Biochemist: The target is a DUF1934 domain-containing protein from Streptococcus, possibly a single domain of it.

Target sequence: MQIHLRNEIDLDGQREVIDQTHPVDVTEKNGFSYFIFVNEEKERVVIKCNDQELIMTRFSSPKSVLRFHREVQALVTIPTPMGIQHFMTKTSKFIFDKTNHSIKLDYVLKQPDSESQNIFAKYQLELTWF

Starting nanobody: QVQLVESGGGLVQAGGSLRLSCAASGRTFRIAIMGWFRQAPGKEREFVAAIRLRGDITYYADSVKGRFTISRDNAKNTVYLQMNSLKPEDTAVYYCAAVELLLEGSGLEFRYYWGQGTQVTVSS

Here is the predicted structure of the unmutated complex.
């Protein structure tokens, strides 16, 4: 089974497309779907999702956790040489279609609520598995 | 591909000031954070200062707080390090660094870029 990830990124009017395919293990447990693959950096990636939220964990040192929720903003932590950085995702489209084997997210990456409404980037992410 | 070029290093007397510049070029639109590290002879590279390019949030190592100021040019992908009240202990090669944020098939990724460094020498 393969997972195809396509992300269209809009940064200040400049558009870029990221498009990748990996072998994937798909399982279901306790109402969640799990997608497990190894990235190009040879790190394990686990995507955990249901109809309300998606959590993507990359097992780096330290690990990276990206969260999306249909209705609320979600915290993102990113390890950097300059320390762990905190951002928020605000998701405007969240579609989990098990029948057609697709997940579609439209979201923005922004600063935490207490600091600013500055948007870092706009994203359109599509996941398909087959 | 991002390239970082530092400038503004040199020789200065203790108590003096220098201003370092780092210009980013290439595919710079995904750069989220820029900053400075330094490495003295025989020591490990250490963090000095960083700035998040959206929101202009700054971070400083304790050893430089109150003496160094990081800033950026809004019209360019250029950051500055204003170094005041310099001490002999500040003598090092200063490296610019940048963090690129990217979402791809492996999750949210970041990549690091390093400049080639600029020498700062503080004489007593």

Structural biologist: Every structure and binding outcome here is predicted, not measured.

Biochemist: Numbering each chain sequentially, what do nanobody changes G55S in CDR2 and L101V in CDR3 do?

Structural biologist: The starting design has no reliable pose, so neither old residue has known partners. The pair is predicted to be neutral. The mutant's placement is just as uncertain, and the baseline stays.

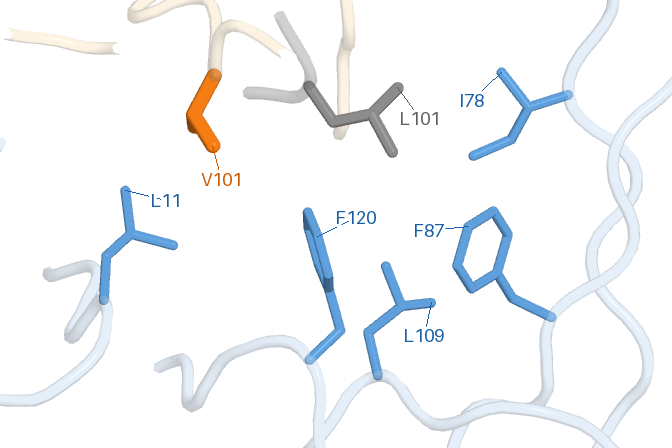
L101V near target I78, F87 and F120, with old side chains gray, new ones orange and target residues blue. The close-ups each come from a single predicted structure, whose polar contacts are dashed; the text goes by what most predictions agree on, which may be fewer bonds.

Biochemist: What about L103I and R111K, both in CDR3?

Structural biologist: Again, the old contacts are unknown. This mutant is expected to be a stronger binder and becomes the baseline. I103 sits against target L66 and Y123, while K111 finds no consistent partner. Isoleucine may fit that hydrophobic patch better, though the two changes aren't separated.

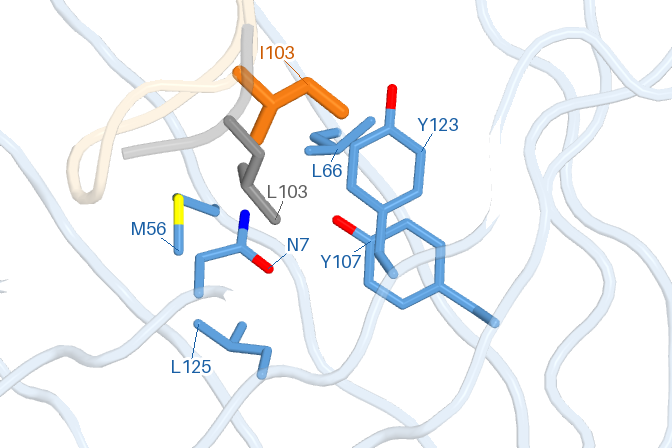
L103I near target L66 and Y123.

Biochemist: And L101R with G107L, in the same loop?

Structural biologist: L101 rests on target L109 and F120, and G107 grazes target M56, R58 and S64. The pair is predicted to be strongly deleterious, so it is dropped. No dependable pose remains. Charge in a greasy site or bulk in place of glycine could be responsible.

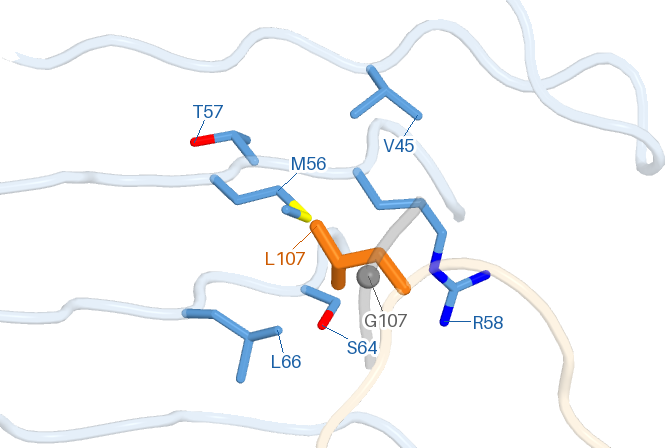
G107L near target M56, R58 and S64.

Biochemist: How do F29Y and G35A in CDR1 fare?

Structural biologist: F29 lies against target L11 and Q14, and G35 brushes target M82. A weaker binder is expected, and the baseline stands. The pose becomes uncertain, so contacts can't tell us whether the added hydroxyl or methyl is at fault.

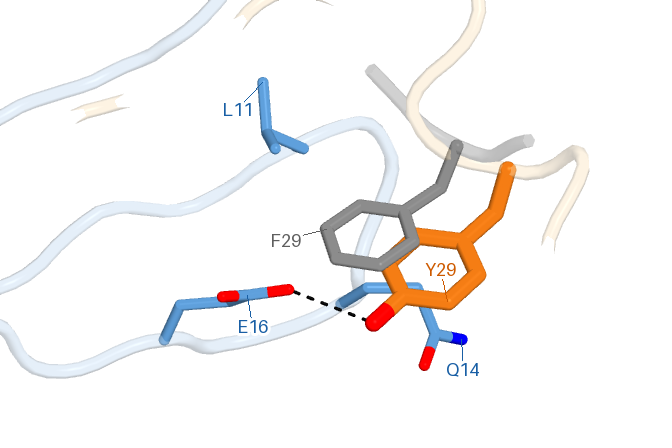
F29Y near target L11, Q14 and E16.

Biochemist: What happens with E109N and Y112L in CDR3?

Structural biologist: E109 forms a salt bridge with target R58. Y112 hydrogen-bonds to the target's P79 backbone and leans on its T80 and P81. The changes are predicted to be neutral and aren't kept. N109 hydrogen-bonds to R58, perhaps replacing the bridge adequately, while L112 only skims target P81 and M82.

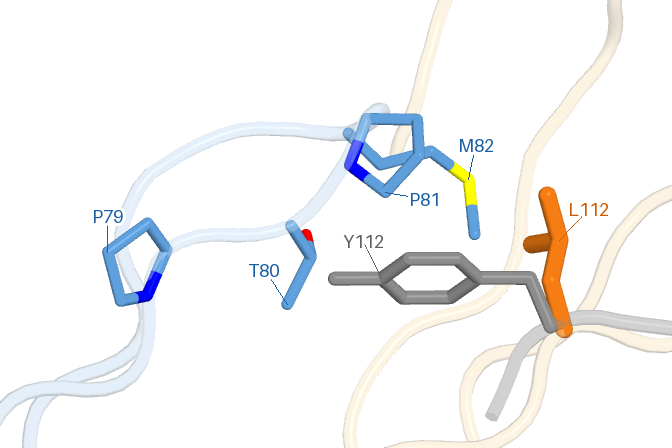
Y112L near target P79, T80, P81 and M82.

Biochemist: Suppose Y112E is paired with A32F in CDR1?

Structural biologist: Y112 has those same contacts, and A32 touches target F120. This is expected to be a much stronger binder, and both changes enter the baseline. F32 spreads across target I78, Q85, F87 and F120, while E112 rests on target P81. The ring plausibly fills hydrophobic space that alanine leaves empty, although E112 may contribute too.

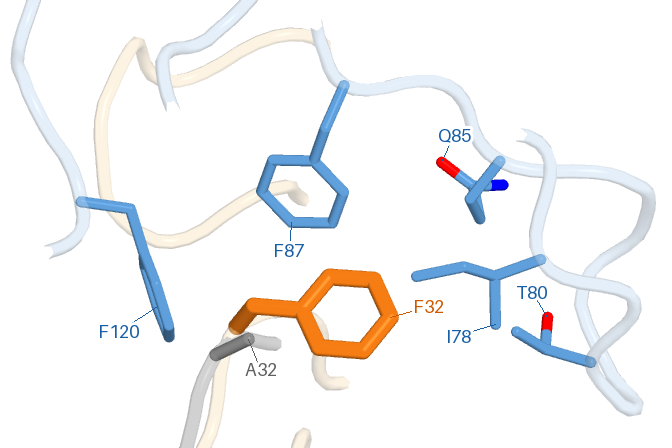
A32F near target I78, Q85, F87 and F120.

Biochemist: What does E104D in CDR3 do alone?

Structural biologist: E104 makes only glancing contact with target I18. The change is predicted to be strongly beneficial and is carried forward. D104 lies against I18 and forms a salt bridge with target R58. Nearby, the binder's G105 backbone bonds to target Q20, and its S106 settles on target N39. The charge is unchanged, so the shorter side chain probably positions the carboxylate and loop better.

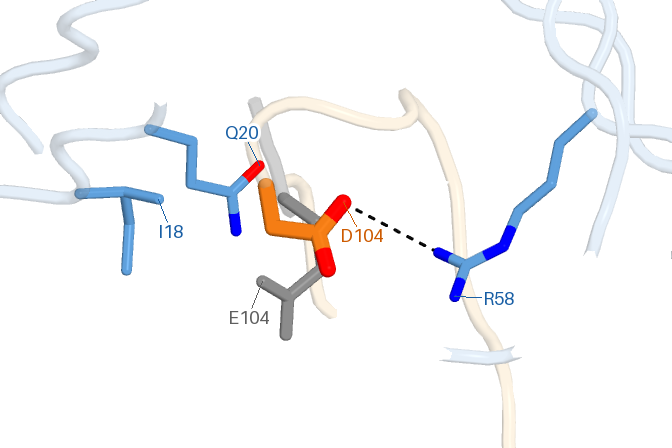
E104D near target I18, Q20 and R58.

Biochemist: And F29H in CDR1 with F110W in CDR3?

Structural biologist: F29 contacts target L11 and Q14, and F110 covers target P62, I78 and P79. The mutant is expected to be a stronger binder, making it the baseline. H29 keeps the same partners. W110 adds target S64 and a hydrogen bond to the P79 backbone. The indole NH, which phenylalanine lacks, could explain the gain, but neither change appears alone.

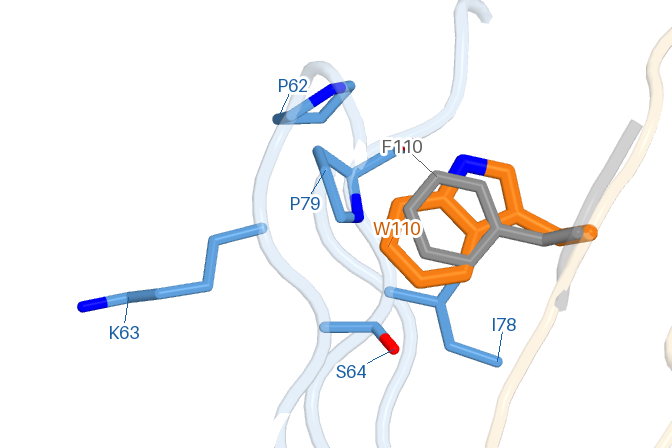
F110W near target P62, S64, I78 and P79.

Biochemist: How about S106V in CDR3?

Structural biologist: S106 hydrogen-bonds to target N39 and nestles against target R58. The prediction is a much weaker binder, so serine stays. V106 turns to target L5 and F37, and binder L101 and I103 lose their contacts with target L109 and L66, respectively. Valine can't supply the hydrogen bond, which probably helps seat the loop.

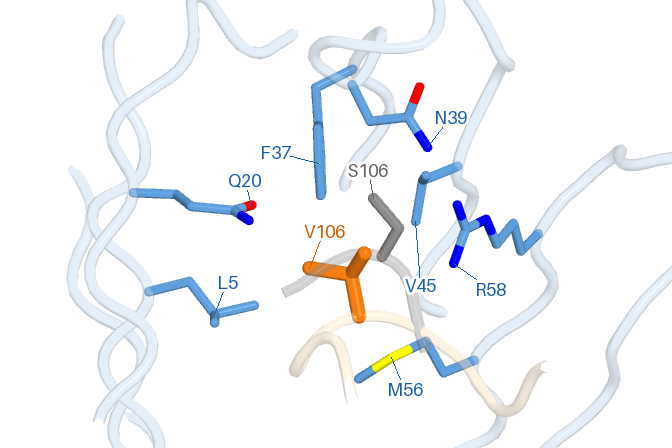
S106V near target L5, F37, N39 and R58.

Biochemist: What comes of F32L in CDR1 with L108Y in CDR3?

Structural biologist: F32 spans target I78, Q85, F87 and F120. L108 touches target S64 and I78, with its backbone bonded to S64. Together they are predicted to be deleterious, and neither is kept. Y108 adds target L66, V76 and a bond to the T77 backbone. But L32 retains only F87 and F120, and binder L101 slips off target F87 and L109. That thinner hydrophobic packing may outweigh the tyrosine's additions.

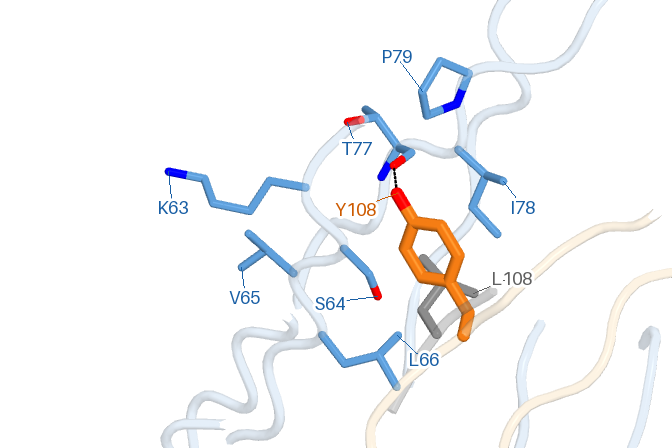
L108Y near target S64, L66, T77 and I78.

Biochemist: What if position 104 takes leucine, D104L?

Structural biologist: D104 holds the salt bridge to target R58. This mutant is expected to be a weaker binder, so aspartate remains. L104 hardly reaches target N7 and I18, and binder S106 loses target N39 and R58. Taken with the glutamate result, this suggests the site needs both negative charge and short reach.

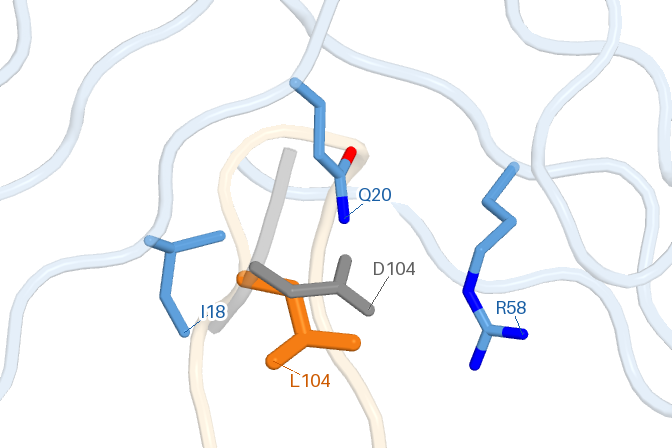
D104L near target I18, Q20 and R58.

Biochemist: And G55H in CDR2 with L108V in CDR3?

Structural biologist: G55 grazes target N118, while L108 contacts target S64 and I78. Predicted binding is about the same, leaving the baseline in place. H55 meets target Q111 and N118. V108 gives up side-chain packing but keeps the backbone bond to S64. The effects may be small or may cancel.

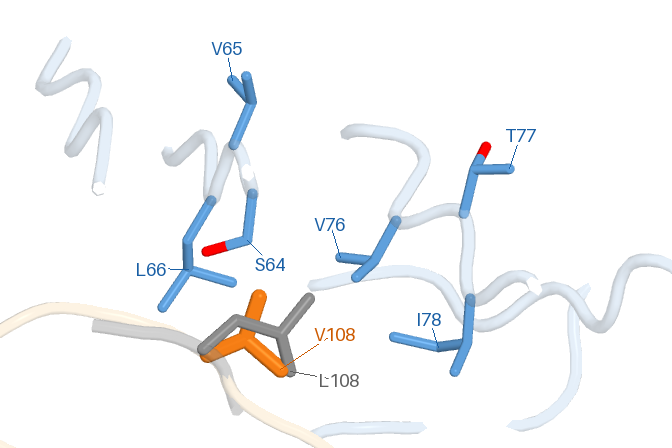
L108V near target S64, L66 and I78.

Biochemist: Does Y59W in CDR2 make a difference?

Structural biologist: Y59 just brushes target Q85. The change is predicted to be neutral and isn't adopted. W59 makes the same faint contact, probably because this position lies at the interface's rim.

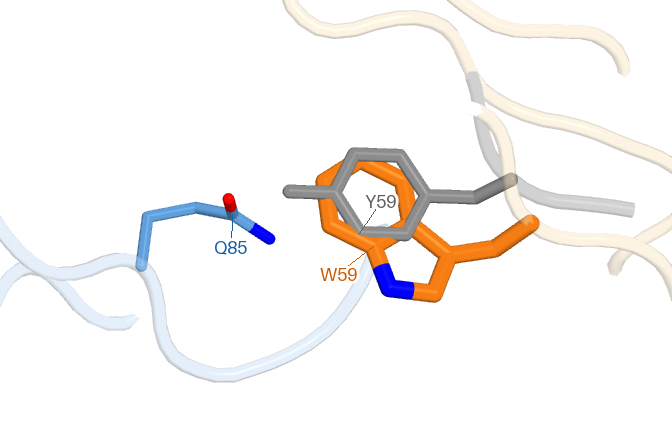
Y59W near target Q85.

Biochemist: What about I103T and S106L in CDR3?

Structural biologist: I103 sits on target L66 and Y123, and S106 bonds to target N39. The pair is predicted to be strongly deleterious, so the baseline holds. T103 keeps only Y123. L106 presses on target L5, F37 and N39 without the hydrogen bond. That echoes S106V, though reduced hydrophobic contact at 103 may add to the cost.

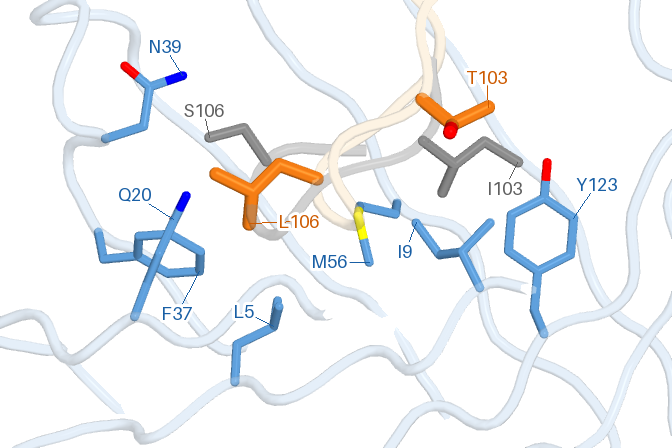
S106L and I103T near target L5, F37, N39 and Y123.

Biochemist: How does V99F in CDR3 turn out?

Structural biologist: V99 rests on target T80. A weaker binder is expected, and valine stays. F99 also reaches target P81 and M82, but binder W110 loses its bond to the target's P79 backbone, and binder L108 and E112 lose packing. The ring seems to crowd its neighbours out of place.

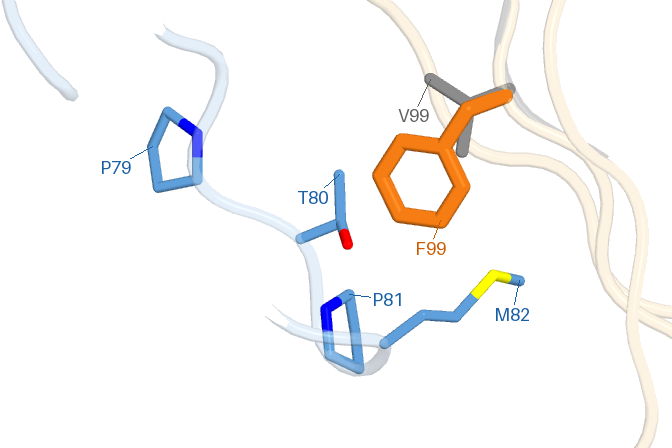
V99F near target T80, P81 and M82.

Biochemist: And R30D in CDR1 with R54K in CDR2?

Structural biologist: R30 forms a salt bridge with target E16. R54 lies on target F120 and bonds to the target's I119 and F120 backbone, while its own backbone bonds to target Q111. The pair is predicted to be neutral and isn't kept. D30 only skims target L11 and F120. K54 loses the bonds to the target's backbone but gains a salt bridge with target D12, which may compensate.

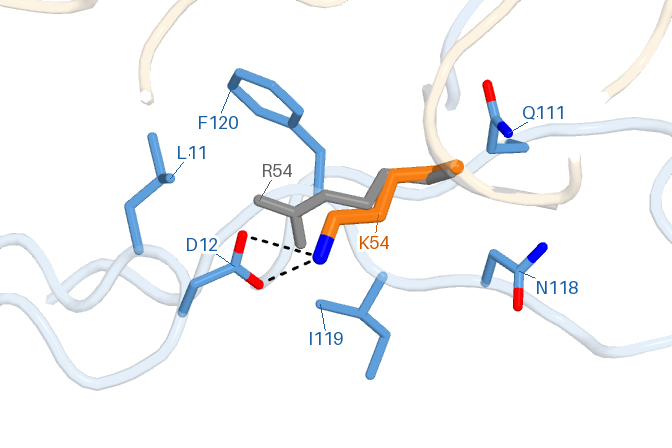
R54K near target D12, Q111, I119 and F120.

Biochemist: Which design is best overall, and what does this target want?

Structural biologist: The best carries F29H, A32F, L103I, E104D, F110W, R111K and Y112E. It has a confidently modelled interface and is expected to be a much stronger binder than the start.

Final nanobody: QVQLVESGGGLVQAGGSLRLSCAASGRTHRIFIMGWFRQAPGKEREFVAAIRLRGDITYYADSVKGRFTISRDNAKNTVYLQMNSLKPEDTAVYYCAAVELLIDGSGLEWKEYWGQGTQVTVSS

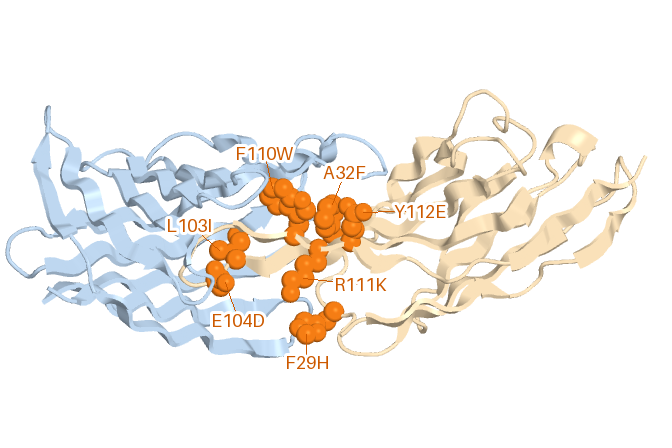
The final complex, with the target pale blue, the binder pale orange and side chains differing from the start as orange spheres.

Structural biologist: The predictions favor hydrophobic cover of target I78, F87 and F120, supplied by an aromatic residue at binder 32 and leucine at 101, with isoleucine at 103 against target L66 and Y123. Tryptophan at binder 110 suits the target's P79 backbone, and binder R52 and R54 add hydrogen bonds around target Q111.

The clearest single-change evidence surrounds target R58 and N39, where the predictions favor a short acid at binder 104 and a small hydrogen-bonding residue at 106. They disfavor hydrophobic replacements at either position and a bulky ring at 99. Binder 59 looks tolerant, as may 30 and 55. Extra contacts seem to help only when the existing ones stay seated.